The target was a Cupin type-2 domain-containing protein, with the sequence: MPDNLFTALPALDPQAAEQFDDLLRRPGLRIERIVSSGQASPPDFWYDQDEGEWVVVLSGSAGLRLEHEAEPRVLRPGDHLDIPPNCRHRVEWTEAGVTTVWLAVFYDA

The starting binder was a nanobody, numbered sequentially along its chain: QLQLVESGGGLVQAGGSMRLSCAASRNKQFGLMGWHRQAPGKQRELVAKIDFDIAEYADSVKGRFTISRDNTKNTVYLQMNSLKVEDTAVYYCAAGSRRGYFDYWGQGTQVTVSS

The predicted pose of the binder on its target:
Amino acid sequence: MPDNLFTALPALDPQAAEQFDDLLRRPGLRIERIVSSGQASPPDFWYDQDEGEWVVVLSGSAGLRLEHEAEPRVLRPGDHLDIPPNCRHRVEWTEAGVTTVWLAVFYDA
Amino acid sequence: QLQLVESGGGLVQAGGSMRLSCAASRNKQFGLMGWHRQAPGKQRELVAKIDFDIAEYADSVKGRFTISRDNTKNTVYLQMNSLKVEDTAVYYCAAGSRRGYFDYWGQGTQVTVSS
Repeated sequence: MPDNLFTALPALDPQAAEQFDDLLRRPGLRIERIVSSGQASPPDFWYDQDEGEWVVVLSGSAGLRLEHEAEPRVLRPGDHLDIPPNCRHRVEWTEAGVTTVWLAVFYDA
Repeated sequence: QLQLVESGGGLVQAGGSMRLSCAASRNKQFGLMGWHRQAPGKQRELVAKIDFDIAEYADSVKGRFTISRDNTKNTVYLQMNSLKVEDTAVYYCAAGSRRGYFDYWGQGTQVTVSS
């Protein structure tokens, strides 16, 4: 049976932490599944990571804000984004009442 | 260079308490902070993590250990109560600059619980 990104999904609980699954690890590269259900970054919090991150939304939807942009990017299934190293970003929202599945690829600078 | 610096380790009698602290050497926001430990001859294991305000604990320490954080000081704490000899280990602070993942590690502090 092939592995599937849409199995073993947690119950919808926006008060729980997002789920992170390590799918593949190689030198300079990591692939993760991220599962959200309404979680968002707290006010004034910005991620600032040394690795680049290419991310795609596979189901659900999310608003991802890059610090240098005036508005969040709305990501629907199939939408993807490259977040360069040290590009400050935050998750402004993930769709309430829906499981959002992200695939993230982290790469070395 | 960002560094995580642990303090508070040492020798304690079984049944006692100890508090570990860990501070980042520069002002960088972390969503995820936590504590791992490694006893001699064992694999490093998660003890507790706190993702923003959501704490999770290993089953072996649940009810005895409490993780907390002070975001104004960029510091995470581990309060250890009812200590057992099996809690003897090097305790490592960890923090993550990305979603749900530990990127940074301290050098560790020894906790020794004597009977």

All structures, and every judgement of whether a mutation strengthened, weakened or preserved binding, were computed rather than measured.

## Mutant 1: F52Y

In the F52Y mutant, the predicted bond with the target was far weaker than in the starting design. F52, in CDR2, had rested against target P42, F45 and Y47. The tyrosine could not be placed reliably, so its contacts offered no explanation, although this largely nonpolar patch may accommodate an added hydroxyl poorly. F52 was retained.

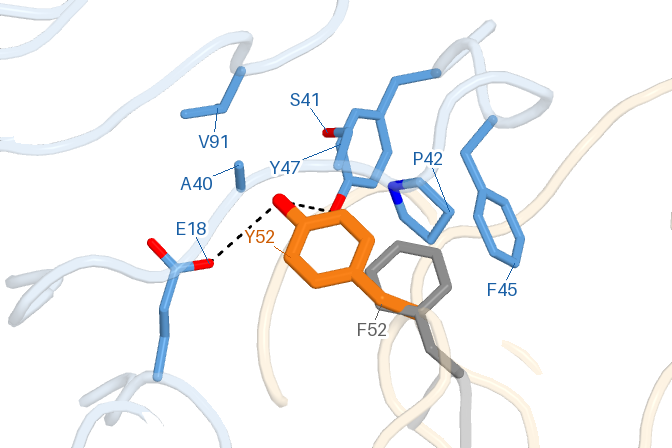
F52Y, with the old side chain in gray, the new one in orange and target residues, including P42, F45 and Y47, in blue. Only one of the repeated predictions is pictured each time, with dashes for its possible hydrogen bonds; a bond that most other predictions lack is treated as absent in the text.

## Mutant 2: I54F

Much tighter binding was computed for I54F. The CDR2 isoleucine had touched target A16 and A17, and phenylalanine kept these contacts while reaching target Q15. Its broad ring probably covered more of this loop, where small alanine side chains leave the backbone accessible. This mutant became the running best.

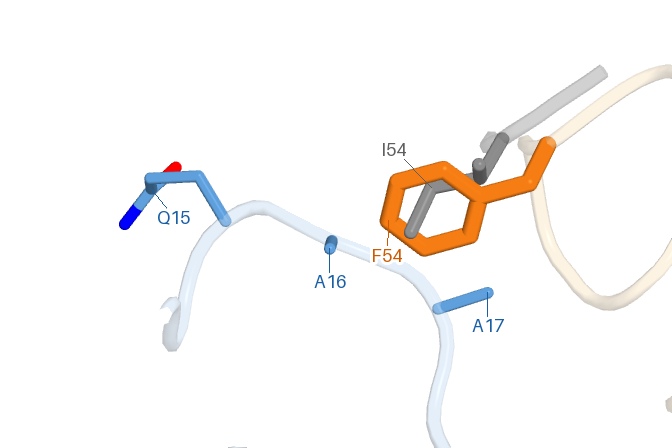
I54F beside target Q15, A16 and A17.

## Mutant 3: G31A

Predicted binding worsened with G31A, which was set aside. The CDR1 glycine had only grazed target F45, whereas alanine pressed against it. Elsewhere, binder F52 gained contact with target Y47, and binder Y101 lost its hydrogen bond to target R25. Even a methyl group may have been enough to shift how the nanobody sat.

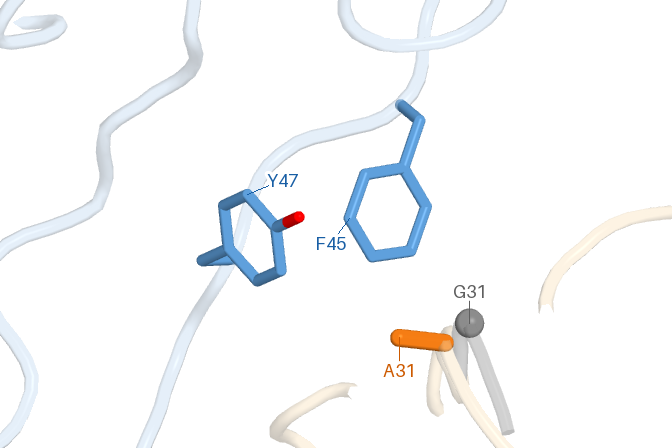
G31A with target F45 and Y47.

## Mutant 4: R98T

In the R98T mutant, modelled recognition of the target was about equal to that of the running best. R98, in CDR3, had lain against target Y47, Q49 and F106, hydrogen-bonded to Q49 and H89, and formed a salt bridge with E53. Threonine still touched target Q49 and F106 and hydrogen-bonded to R30. New packing of binder D51 against target A17, and of binder R99 against target I34 and W102, may have helped offset the losses. The mutation was not carried forward.

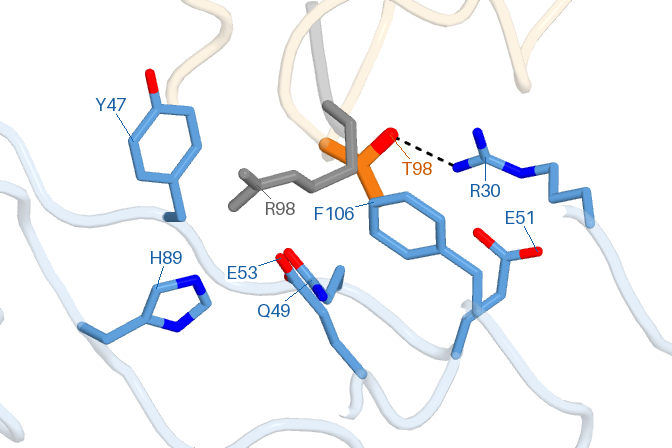
R98T among target R30, Q49, E53, H89 and F106.

## Mutant 5: S97A

Following S97A, the nanobody was expected to bind less tightly, and serine was kept. Both side chains at this CDR3 position touched target Q49, so the contacts did not explain the loss. The hydroxyl may have suited the polar surroundings or supported the loop's shape.

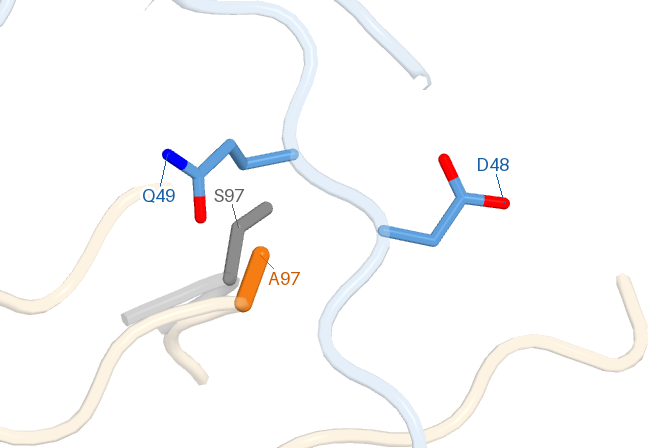
S97A next to target D48 and Q49.

## Mutant 6: Q29P

The Q29P mutation was roughly neutral with respect to predicted affinity. Q29, in CDR1, had touched target F45 and hydrogen-bonded to the backbone of D44 and W46. Proline, which cannot donate hydrogen bonds, simply rested against target F45 and D48. Binder K28 gained a salt bridge with target D50, while binder S97 and Y101 lost contact with target Q49 and R25, respectively. Gains and losses apparently balanced, and Q29 stayed.

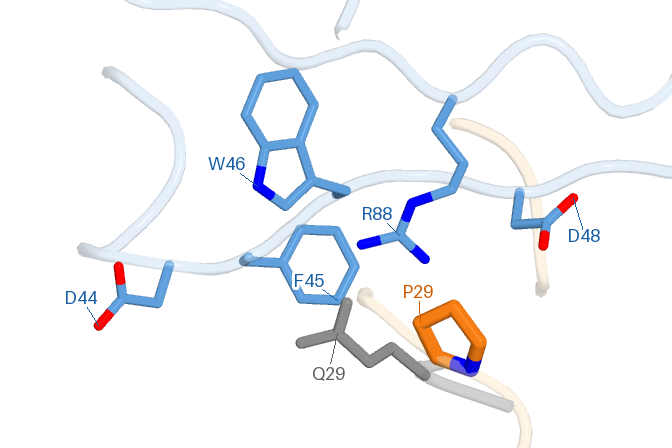
Q29P alongside target D44, F45, W46 and D48.

## Mutant 7: R99P

In the R99P mutant, the modelled association was far weaker than in the running best. R99, in CDR3, had formed a salt bridge with target E18, lain against F20 and Y47, and hydrogen-bonded to Y47. Proline preserved only the packing. New interactions, including a salt bridge between binder R98 and target E32, seemingly could not replace the lost polar bonds, and the mutation was discarded.

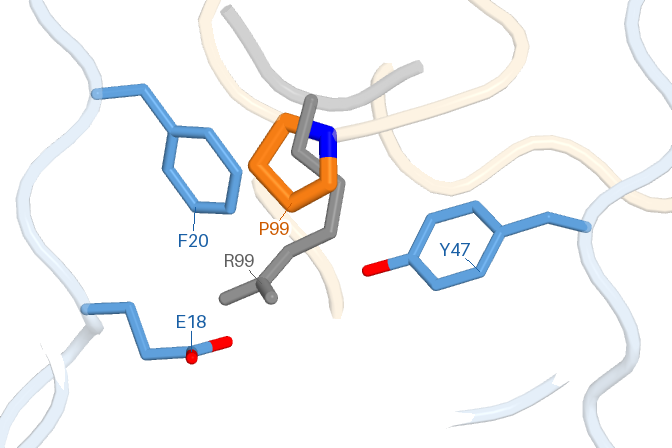
R99P with target E18, F20 and Y47.

## Mutant 8: G31M

Much weaker binding was computed for G31M. Where glycine had scarcely met target F45, methionine contacted both P42 and F45. Binder R26 and K28 gained salt bridges with target D50, but binder F54 lost its hold on target Q15, A16 and A17. The added bulk plausibly levered CDR2 away from that loop. Glycine was retained.

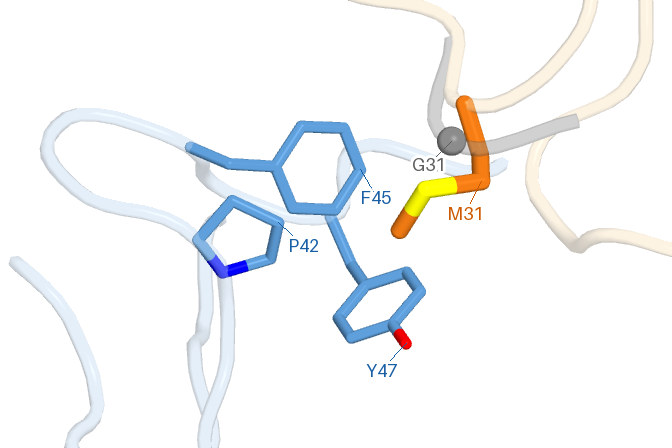
G31M near target P42, F45 and Y47.

## Mutant 9: R98Q

With R98Q, predicted binding worsened, leaving the running best unchanged. Glutamine stayed against target F106 and hydrogen-bonded to R30 and E51, but gave up arginine's interactions with target Y47, Q49, E53 and H89. Loss of charge alone was an unlikely cause, since threonine had been tolerated. Packing against target Q49, shared by arginine and threonine, may have made the difference.

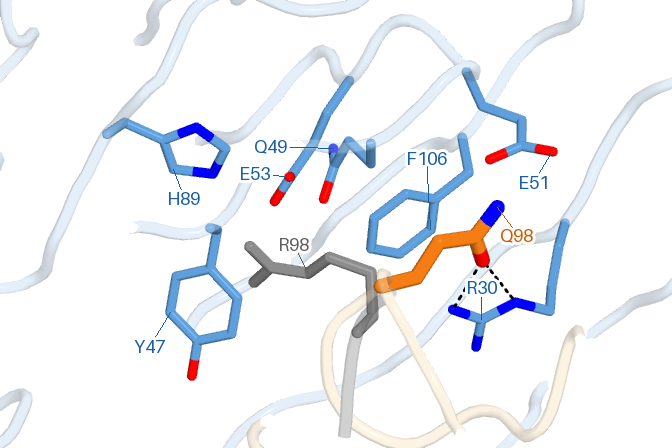
R98Q among target R30, Q49, E51, E53 and F106.

## Mutant 10: G31N

In the G31N mutant, predicted recognition was far poorer than in the running best. Asparagine replaced glycine's glancing contact with packing against target F45 and Y47, and binder R99 reached target I34. These added contacts did not account for the decline, but alanine and methionine had also suggested limited room, or a backbone shape that favored glycine. The mutation was dropped.

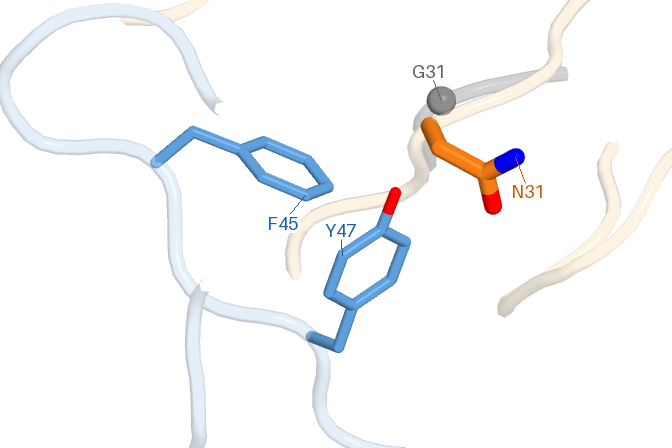
G31N beside target F45 and Y47.

## Mutant 11: G100S

Following G100S, the nanobody was predicted to bind more tightly. This CDR3 glycine had only brushed target F20 and E32. Serine settled against target F20 and hydrogen-bonded to R30 and E32, strand residues well suited to a small hydroxyl that can both accept and donate. Binder Y101 lost its hydrogen bond to target R25, while binder D103 no longer lay near the like charge of target E51. The new bonds probably drove the gain, and G100S joined I54F in the running best.

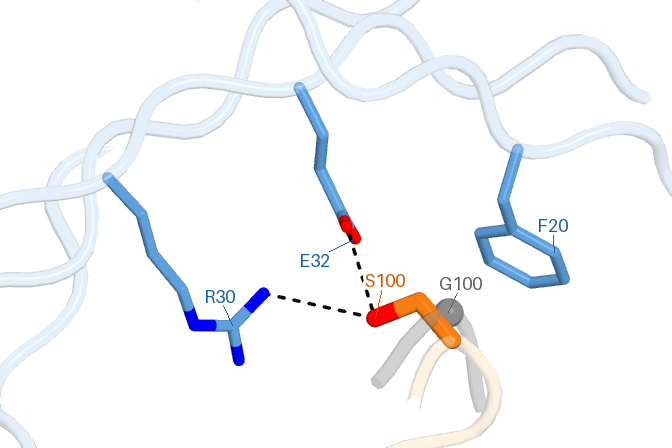
G100S with target F20, R30 and E32.

## Mutant 12: Y101I

The Y101I mutation left computed affinity about the same and was not adopted. Tyrosine and isoleucine both leaned on target R30, suggesting that this CDR3 contact did not require an aromatic ring. Binder D103 again approached target E51, without an evident net cost.

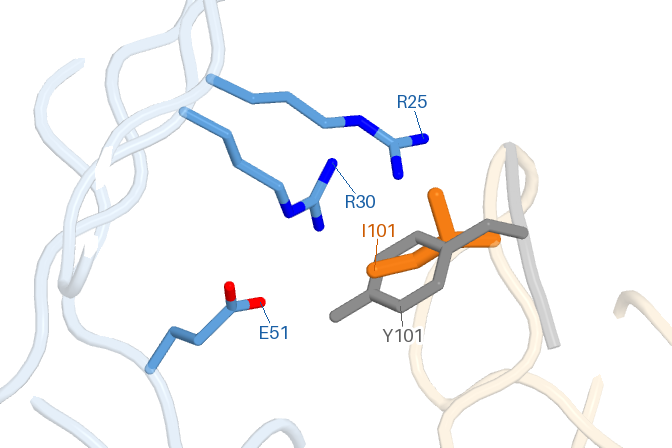
Y101I near target R25, R30 and E51.

## Mutant 13: G31A with S100

When G31A was made alongside S100, the predicted interaction was weaker than in the running best. Alanine again turned a marginal contact with target F45 into packing, and this time binder R99 lost its hydrogen bond to target Y47. In both backgrounds, the methyl group appeared to disturb bonding elsewhere. G31 was kept.

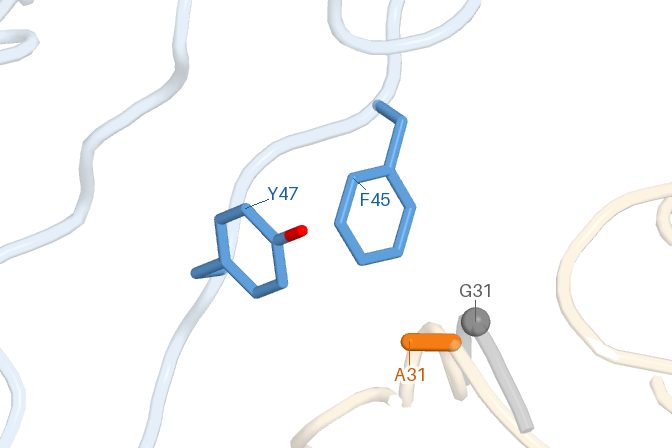
G31A in the S100 background, with target F45 and Y47.

## Mutant 14: R99N

Weaker binding was computed for R99N, which was not retained. The shorter, neutral asparagine still touched target F20 but lost the salt bridge with E18 and all contact with Y47. Neighboring binder R98 gained a salt bridge with target E32 while releasing Q49 and H89, so the effect seemed to spread along CDR3.

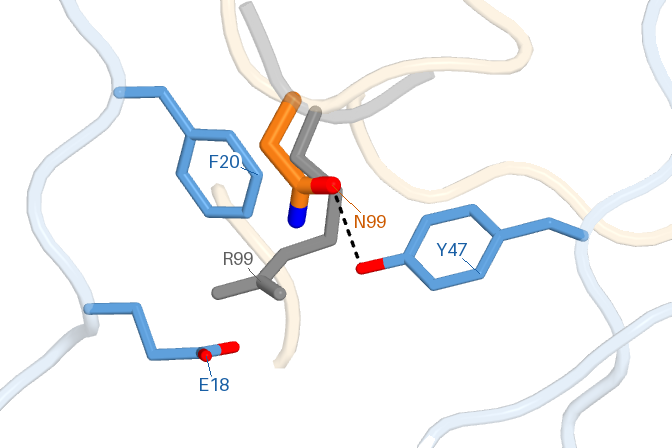
R99N beside target E18, F20 and Y47.

## Mutant 15: R99P with S100

Modelled binding worsened sharply with R99P in the S100 background. Of arginine's target partners, E18, F20 and Y47, proline kept only F20. Binder R98 again paired with target E32 and lost its hydrogen bond to H89. Proline's rigid backbone may have compounded the loss of charge, and the running best stood.

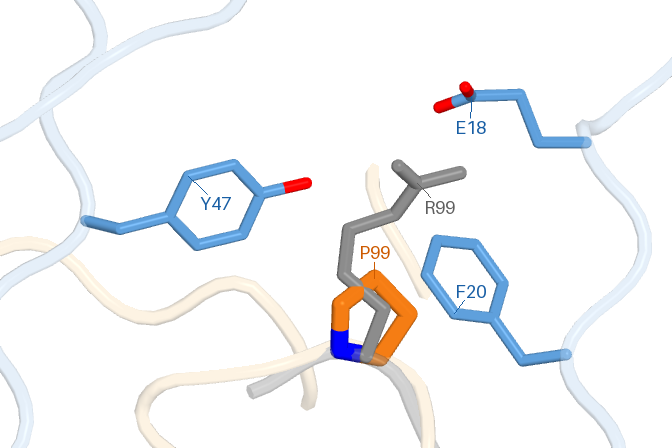
R99P in the S100 background, with target E18, F20 and Y47.

## Mutant 16: R99M

The R99M mutation greatly reduced predicted affinity and was discarded. Methionine preserved packing against target F20 and Y47, but neither the salt bridge with E18 nor the hydrogen bond to Y47. Binder R98 also exchanged target Q49 for E32. A long nonpolar chain thus appeared insufficient without arginine's charged tip.

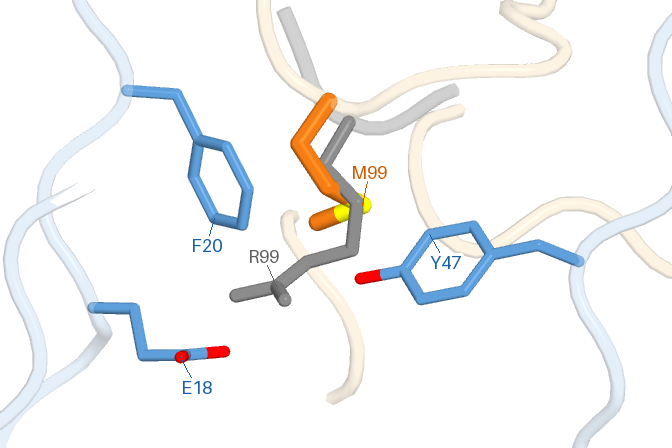
R99M next to target E18, F20 and Y47.

## The final design and the target's preferences

The best design overall carried I54F and G100S, had a confidently modelled interface, and was predicted to bind far better than the starting nanobody. Its sequence was: QLQLVESGGGLVQAGGSMRLSCAASRNKQFGLMGWHRQAPGKQRELVAKIDFDFAEYADSVKGRFTISRDNTKNTVYLQMNSLKVEDTAVYYCAAGSRRSYFDYWGQGTQVTVSS

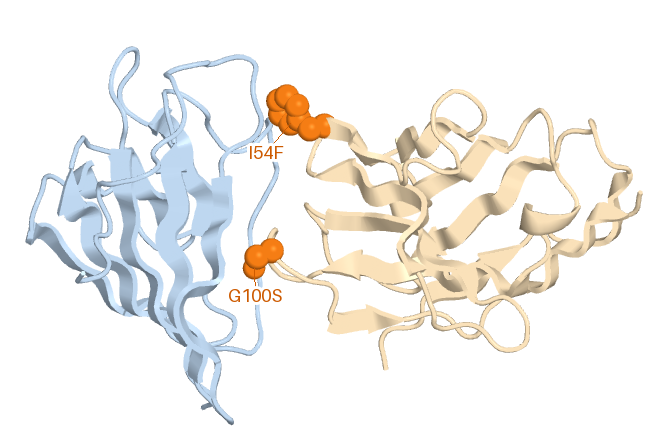
The final complex, with the target in pale blue, the binder in pale orange and the side chains of binder F54 and S100 as orange spheres.

In CDR3, the predictions favored arginine at binder position 99, pairing with target E18 while lying against F20 and Y47, and a small hydroxyl at position 100 to bridge target R30 and E32. Serine was preferred to alanine at binder position 97. Position 98 accepted arginine or threonine, both touching target Q49 and F106, and position 101 accepted tyrosine or isoleucine.

In CDR2, the predictions favored phenylalanine both at position 54, against target Q15 to A17, and at position 52, against target P42 and F45. In CDR1, they allowed glutamine or proline at position 29 but preferred glycine at 31 to every side chain tried. The changes they disfavored were added bulk at binder position 31, tyrosine at 52, alanine at 97, glutamine at 98 and each tested replacement of R99.